Researcher: The target is a eukaryotic protein with a UBC core domain, the fold of ubiquitin-conjugating enzymes. The site spans its N-terminal tail, first helix and a nearby strand and loop.

The target sequence is: MSKVPRNFKLLEELEKGEKGLGPDSCSYGLADPNDISMTNWNATILGPPNSNHENRIYSLRITCGKDYPDQPPVVKFISKINLPCVDKTNGSVLPDSFRTLSNWSRSYSIEIVLLDLRKSMADPHNKKLPQPKEGETF

The starting nanobody, numbered sequentially along its chain, is: QWQLVESGGGLVQAGGSLRLSCTASGFLVSSYEMGWYRQTAGNEREWVAFIDPDGDTTYADSVKGRFTISRDNAKNTVYLQMNSLKPEDTAVYYCAASVENRLTISWGQGTPVTVSS

Here is the predicted structure of the unmutated complex.
């Protein structure tokens, strides 16, 4: 299996996130712009149309450990959300409940995680779930 | 000032070979993760090969077995030996250095490679 070095992978993701070259529905970048380890990331997802998430901006923290991208990132919602793959007490995205993380591929990325979370919000079972008050955090 | 200068691109017939060179100034190629990328018109750059400071190499599946990345520390140069070239290898090839202490990738200006059938 081909292996992109961690630094090249994360620097490519940083460039894409900073230049706004990804989808308009998501954003991501370093939590601390001086963190040369590129471990801690902030991200947002715009809730998809035709769902109870619509027009909400969800804040997330993403942690890319030393074994990224061989191992998936740790993903946590800061903004409260009612979504089956998200722990209702602390906002963690549960890998066993979110296929992108449980079937992680080293070719995936922060952007793919965010897009797949957004797709989960639009899933027929999820899009009508009652949502917490907008603006609340875990 | 960090610079990467690629050379060795050109026109070659399918089945042929080329060696690309990337000479660095301002830093030692032995101290950073170095790589080659390529880009066709209208597409994102895609990685081709990497070499780390320990000399460990990695290749994209599409070039594995045909391309070899290497370096000559005395000349401060990274090479991409490209054998058994195919028309789909046609691209602009870029040398890259991971400059983690500046949170950026340093890119060369690119060297075009055209593989004719």
């Amino acid at each position: 299996m081909s292996k992109v070095p961690r630094n090249f992978k994360l620097l490519e993701e940083l460039e894409k996130g900073e230049k706004g070259l990804g989808p308009d529905s998501c954003s991501y970048g370093l939590a601390d712009p001086n963190d040369i380890s590129m471990t801690n990331w902030n991200a947002t997802i715009l809730g998809p149309p035709n769902s109870n998430h619509e027009n909400r901006i969800y804040s997330l923290r993403i942690t890319c450990g030393k074994d990224y991208p061989d191992q998936p990132p740790v993903v946590k919602f800061i903004s409260k959300i009612n979504l089956p793959c998200v722990d209702k007490t602390n906002g963690s995205v549960l890998p066993d409940s979110f296929r992108t993380l449980s079937n992680w591929s080293r070719s995936y990325s922060i952007e793919i995680v965010l897009l797949d979370l957004r797709k989960s919000m639009a899933d027929p079972h999820n899009k009508k779930l009652p949502q917490p008050k907008e603006g609340e955090t875990f | 000032q960090w610079q990467l200068v690629e050379s060795g691109g050109g026109l070659v017939q399918a089945g042929g070979s080329l060696r690309l060179s990337c000479t660095a100034s301002g830093f030692l190629v032995s101290s950073y993760e170095m790589g080659w990328y390529r880009q066709t018109a209208g597409n994102e750059r895609e990685w081709v090969a990497f070499i780390d400071p320990d000399g460990d190499t990695t290749y994209a599946d599409s070039v594995k077995g045909r391309f070899t990345i290497s370096r000559d520390n005395a000349k401060n140069t990274v090479y991409l030996q490209m054998n058994s070239l195919k028309p789909e290898d046609t691209a602009v090839y870029y040398c890259a250095a991971s400059v983690e202490n500046r949170l950026t990738i340093s890119w060369g200006q690119g060297t075009p490679v055209t593989v004719s059938s």

How do they meet?

Modeller: All the structures and binding effects here are computed, not measured. The binder's Glu33, Tyr37, Phe50, Ala96, Ser98 and Ile105 surround the target's helical Phe8, while Leu103, in CDR3, reaches the stretch from target Leu30 to Met38.

Researcher: What would you expect from E33F, in CDR1?

Modeller: Expect much weaker binding. Glu33 rests against target Pro5 and Phe8, but with phenylalanine no reliable complex emerges. The rigid ring may not fit there. The starting design remains the incumbent, our best so far.

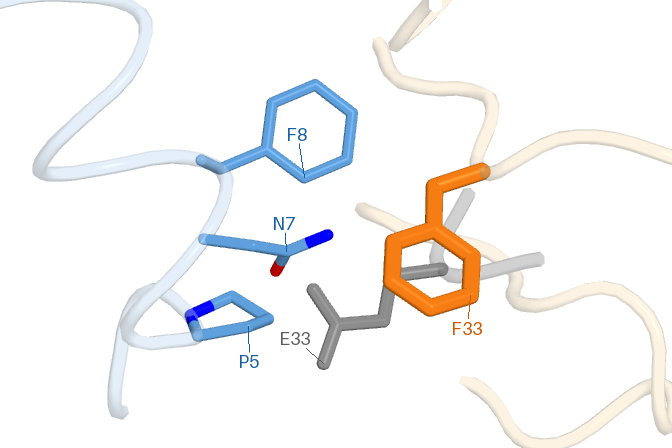
E33F near target Pro5, Asn7 and Phe8, with the old side chain gray, the new one orange and target residues blue. Only one of the repeated predictions is pictured each time, with dashes for its possible hydrogen bonds; the text goes by what most predictions agree on, which may be fewer bonds.

Researcher: True or false: S98A, in CDR3, would boost affinity.

Modeller: True, predicted affinity rises. Alanine keeps serine's contact with target Phe8 and adds Asn7, although some contacts with target Ser2 and Asn34 disappear elsewhere. Shedding a hydroxyl probably suits a spot beside an aromatic ring. S98A is carried forward.

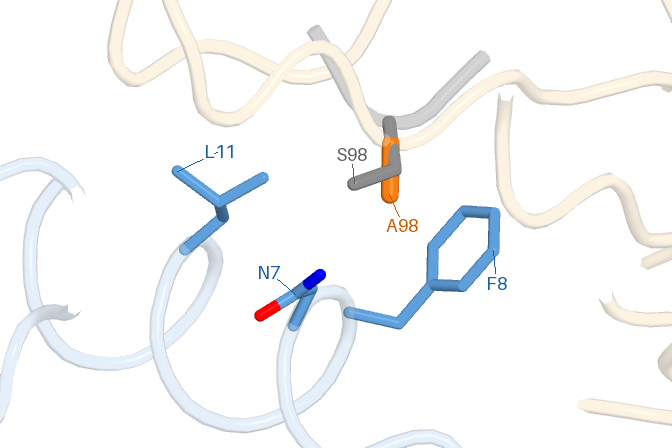
S98A with target Asn7, Phe8 and Leu11.

Researcher: Is T57S, in CDR2, expected to enhance or reduce affinity?

Modeller: It is expected to do neither. Thr57's backbone hydrogen bond to target Ser2 goes, and serine makes no lasting contact, suggesting that this bond matters little. The incumbent stays.

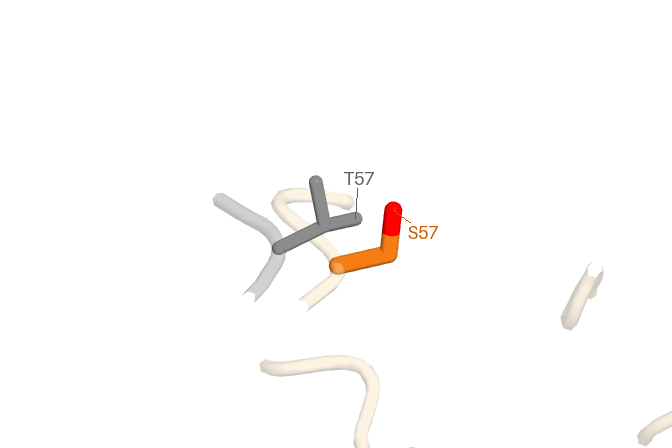
T57S, with no target residue near enough to draw.

Researcher: Would T104V, in CDR3, make the binder better?

Modeller: Probably not; it is predicted to be far worse. Thr104 only grazes target Leu11, yet replacing its hydroxyl with a methyl leaves no dependable binding arrangement. The contacts don't explain this, and Thr104 stays.

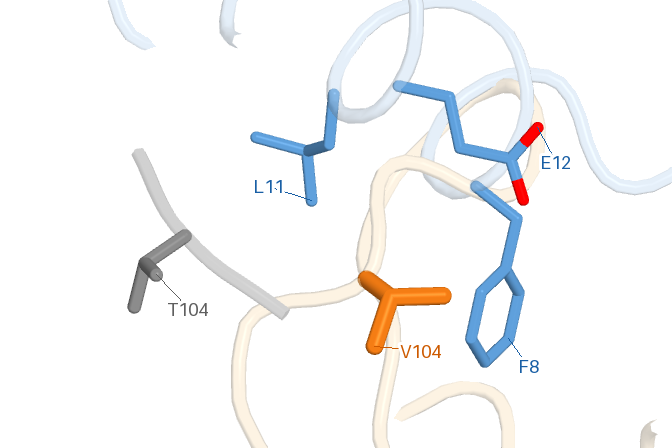
T104V laid onto the incumbent's pose, with target Phe8, Leu11 and Glu12.

Researcher: Up, down or flat: how does L103D affect binding?

Modeller: Sharply down, in the prediction. Leu103 nestles among target Leu11, Leu14, Leu30 and Met38, whereas the aspartate variant cannot be placed with confidence. Burying a charge in that hydrophobic patch is probably costly.

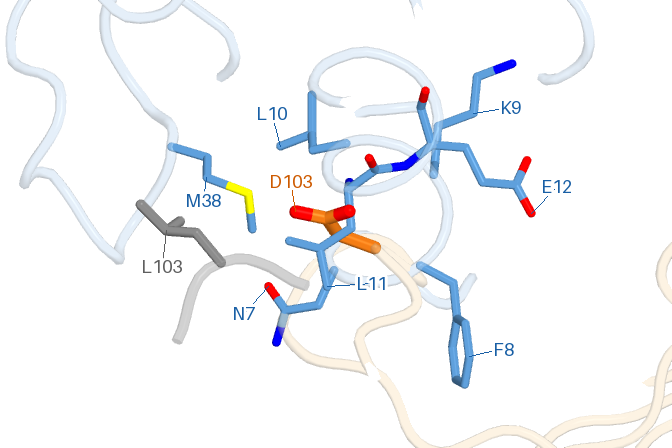
L103D overlaid on the incumbent's pose, with target residues including Phe8, Leu11 and Met38.

Researcher: Would E33Q/T104W hurt the binder's grip?

Modeller: Yes, modelled binding weakens greatly. In the incumbent, Glu33 meets target Pro5, Asn7 and Phe8, and Thr104 skims target Leu11. The variant has no trustworthy pose, and the lost charge, the added bulk or both could be responsible.

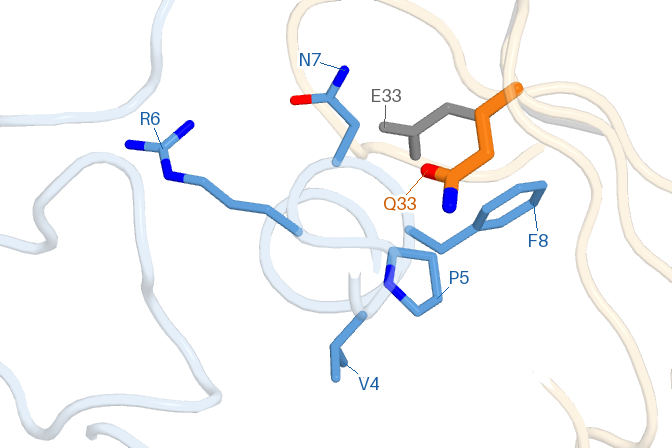
E33Q, with the variant laid onto the incumbent's pose, near target Pro5, Asn7 and Phe8.

Researcher: What would you expect from E33D/L103D?

Modeller: Expect far weaker binding. No convincing complex replaces Glu33's contacts around target Phe8 or Leu103's in the hydrophobic patch. L103D alone does similar damage, so this says little about shortening residue 33.

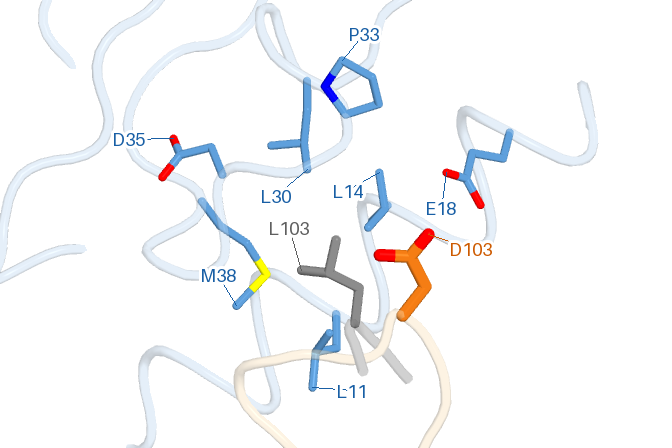
L103D in the double variant, laid onto the incumbent's pose, near target Leu11, Leu14, Leu30 and Met38.

Researcher: True or false: T58E/L103Y would raise affinity.

Modeller: False; computed affinity falls. In CDR2, Glu58 lies against target Lys3 but loses threonine's hydrogen bond to that residue's backbone. Tyr103 hydrogen-bonds to the target backbone from Pro33 to Ile36 while giving up Leu11 and Met38. Those bonds may not repay the lost packing, though either mutation could be at fault.

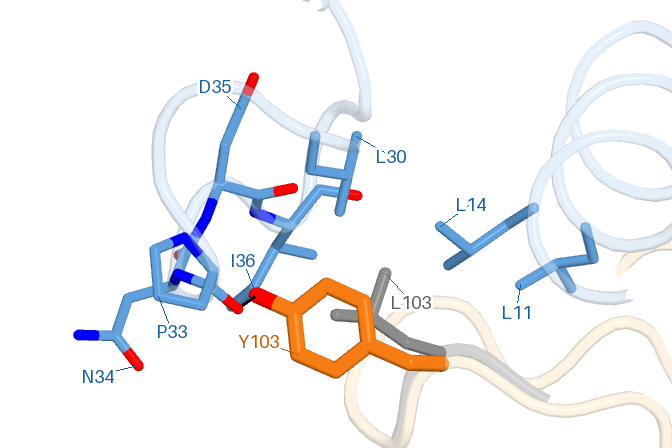
L103Y with target Leu11, Leu14, Leu30 and Pro33 through Ile36.

Researcher: Should A98Y enhance or reduce affinity?

Modeller: It is expected to reduce it severely. Ala98 sits against target Asn7 and Phe8, and tyrosine yields no reliable pose. There is probably no room for its ring.

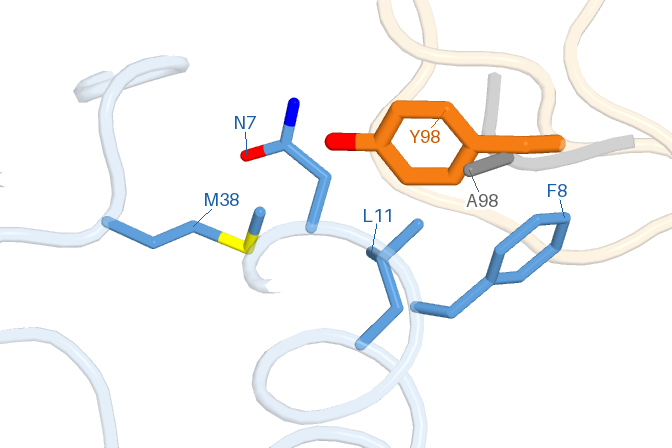
A98Y with target Asn7, Phe8, Leu11 and Met38.

Researcher: Would A98V make the binder better?

Modeller: Probably not; its prediction is also far worse. Alanine's fit against target Asn7 and Phe8 again gives way to an uncertain complex. Even a small branched side chain seems too much, so Ala98 stays.

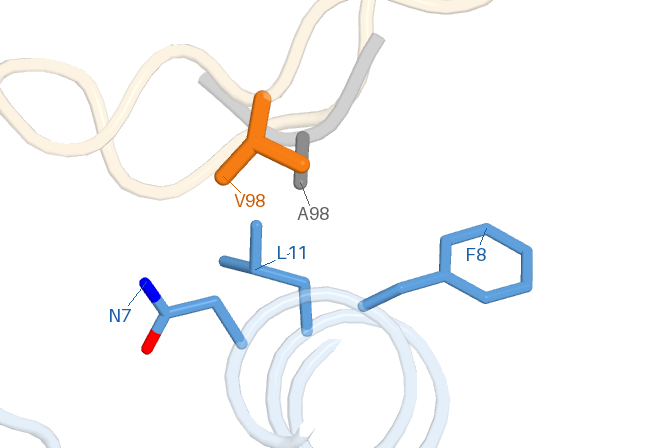
A98V with target Asn7, Phe8 and Leu11.

Researcher: Up, down or flat for T57P/L103N?

Modeller: Predicted binding goes far down. Pro57 loses the backbone bond to target Ser2. Asn103 keeps target Leu14 and bonds to the backbone of Pro33, but lets go of Leu11, Leu30 and Met38. Lost hydrophobic packing is a plausible cause, though proline may contribute. Gains elsewhere, including a hydrogen bond from binder Glu100 to target Asn7, don't compensate.

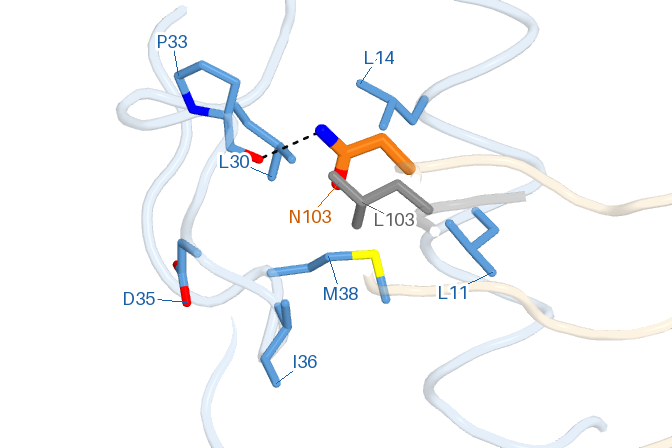
L103N with target residues including Leu11, Leu14, Leu30, Pro33 and Met38.

Researcher: Would V99F, in CDR3, hurt the grip?

Modeller: No, binding is predicted to hold steady. Either side chain merely brushes target Leu11, which may be why the bulk is tolerated. Other contacts shift, including a salt bridge gained between binder Glu44 and target Lys16, without net benefit. The incumbent keeps Val99.

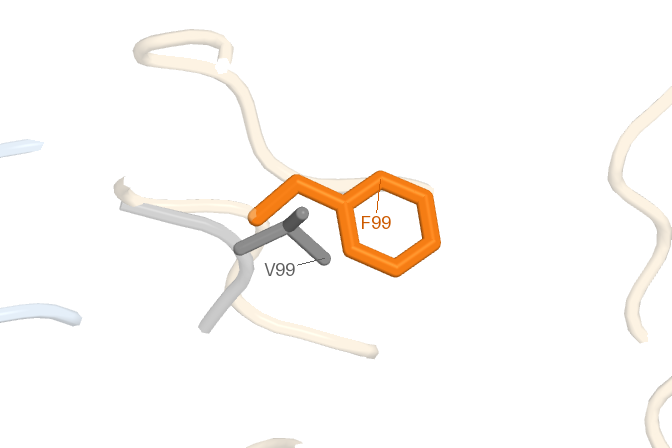
V99F, with no target residue within drawing range.

Researcher: What would you expect from F50M/D56L, both in CDR2?

Modeller: Expect stronger binding, probably. Met50 covers target Pro5 and Phe8 as phenylalanine does, and residue 56 has no stable target contact in either form. Binder Trp47 gains target Pro5, while some packing on target Asn7 and Phe8 is lost elsewhere. Flexible methionine may settle in better, but neither mutation can be credited alone. Both join the incumbent.

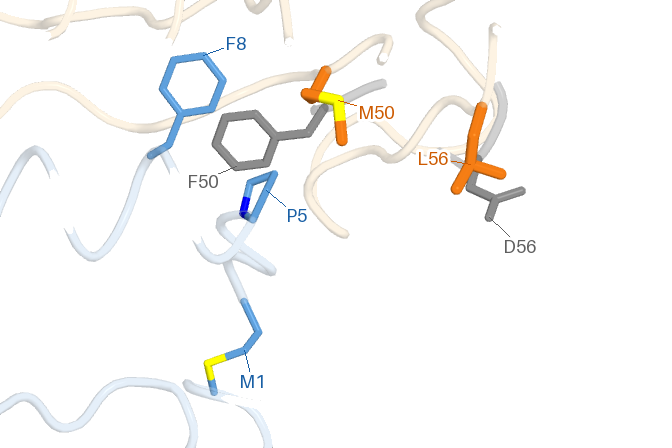
F50M/D56L with target Met1, Pro5 and Phe8.

Researcher: True or false: M50V/T104L would boost affinity.

Modeller: False; modelled affinity drops steeply. The incumbent has Met50 on target Pro5 and Phe8 and Thr104 just reaching target Leu11, but the variant lacks a credible pose. Valine may be too short, although every variant replacing Thr104 fares badly.

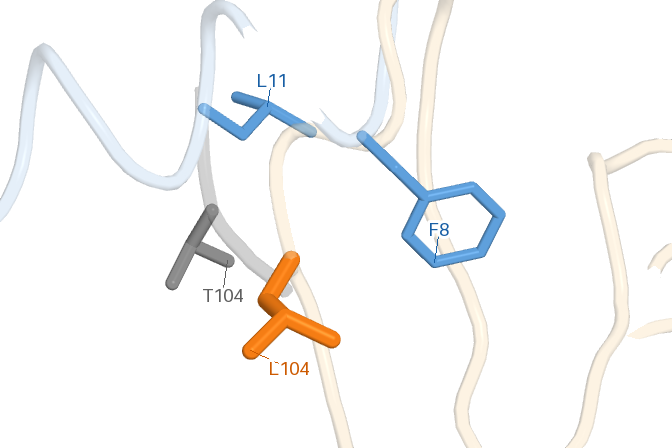
T104L, with the variant laid onto the incumbent's pose, beside target Phe8 and Leu11.

Researcher: Is E100L, in CDR3, expected to enhance or reduce affinity?

Modeller: It is expected to enhance it. Glu100 hardly reaches target Asn7 and Ile36, whereas leucine packs against Asn7, and binder Glu33 gains a hydrogen bond to that same residue. An uncharged side chain may sit more comfortably at this edge. E100L is carried forward.

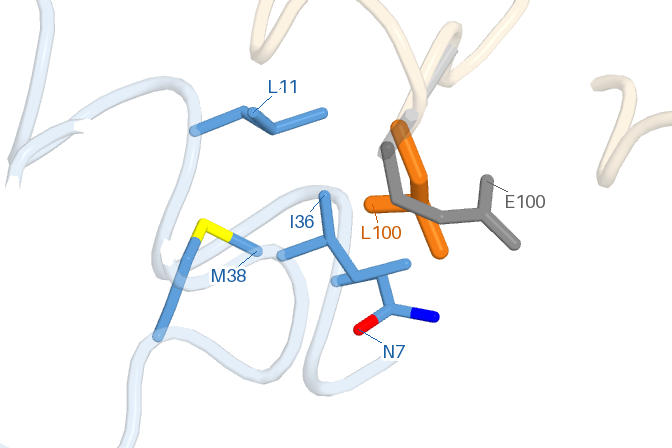
E100L with target Asn7, Leu11, Ile36 and Met38.

Researcher: Would Y59L/L100R make the binder better?

Modeller: Probably not; it is predicted to be worse. In CDR2, Leu59 loses tyrosine's faint touch on target Lys3. Arg100 keeps target Asn7, adds Met38 and bonds to the backbone of Ile36. Binder Asp61 gains a salt bridge to target Lys3, while Leu103 loses target Asn34. These contacts don't readily explain the decline, and neither mutation is kept.

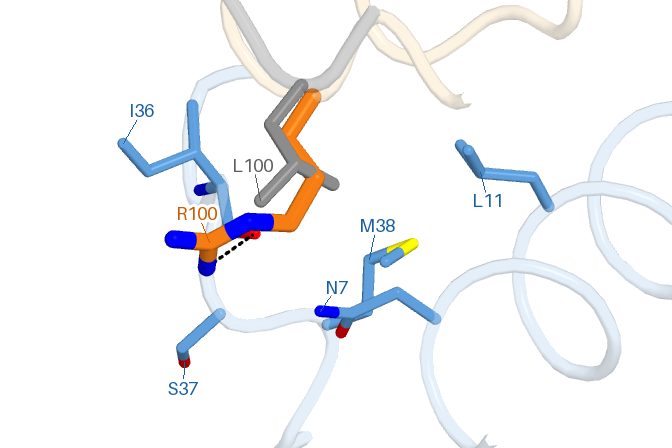
L100R with target Asn7, Leu11, Ile36, Ser37 and Met38.

Researcher: Which design is best overall?

Modeller: S98A/F50M/D56L/E100L, which is predicted to bind far better than the start, with moderate confidence in its interface.

Its sequence is: QWQLVESGGGLVQAGGSLRLSCTASGFLVSSYEMGWYRQTAGNEREWVAMIDPDGLTTYADSVKGRFTISRDNAKNTVYLQMNSLKPEDTAVYYCAAAVLNRLTISWGQGTPVTVSS

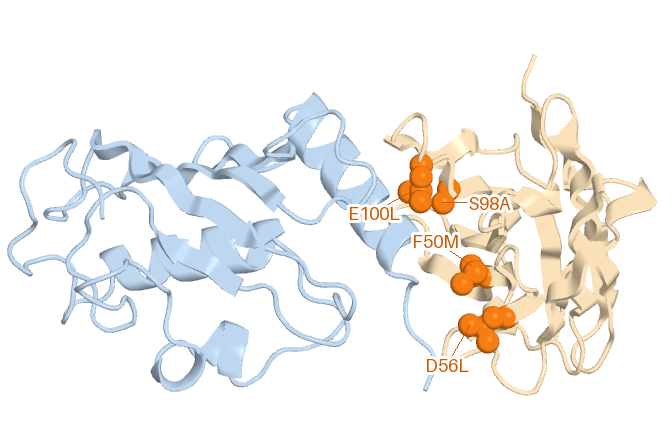
The final complex, with the target pale blue, the binder pale orange and side chains that differ from the start as orange spheres.

Researcher: What does this target want from a binder?

Modeller: The predictions favor a close, largely nonpolar fit around target Phe8, supplied by the binder's Tyr37, Met50, Ala96, Ala98 and Ile105. Position 98 does best tiny and nonpolar, so avoid valine or tyrosine there. Met50 is supported only together with Leu56. Binder Trp47 covers the target's tail, and Tyr37 hydrogen-bonds to target Glu12, though no variant probes either.

They also favor Leu103 on the target's Leu11, Leu30 and Met38 patch, with hydrophobic Leu100 and hydrogen-bonding Glu33 at target Asn7. Keep Thr104 despite its slight contact, and avoid phenylalanine at 33 or aspartate at 103. Be wary of trading hydrophobic packing at 103 for hydrogen bonds, since the variants that do so are predicted to bind more weakly.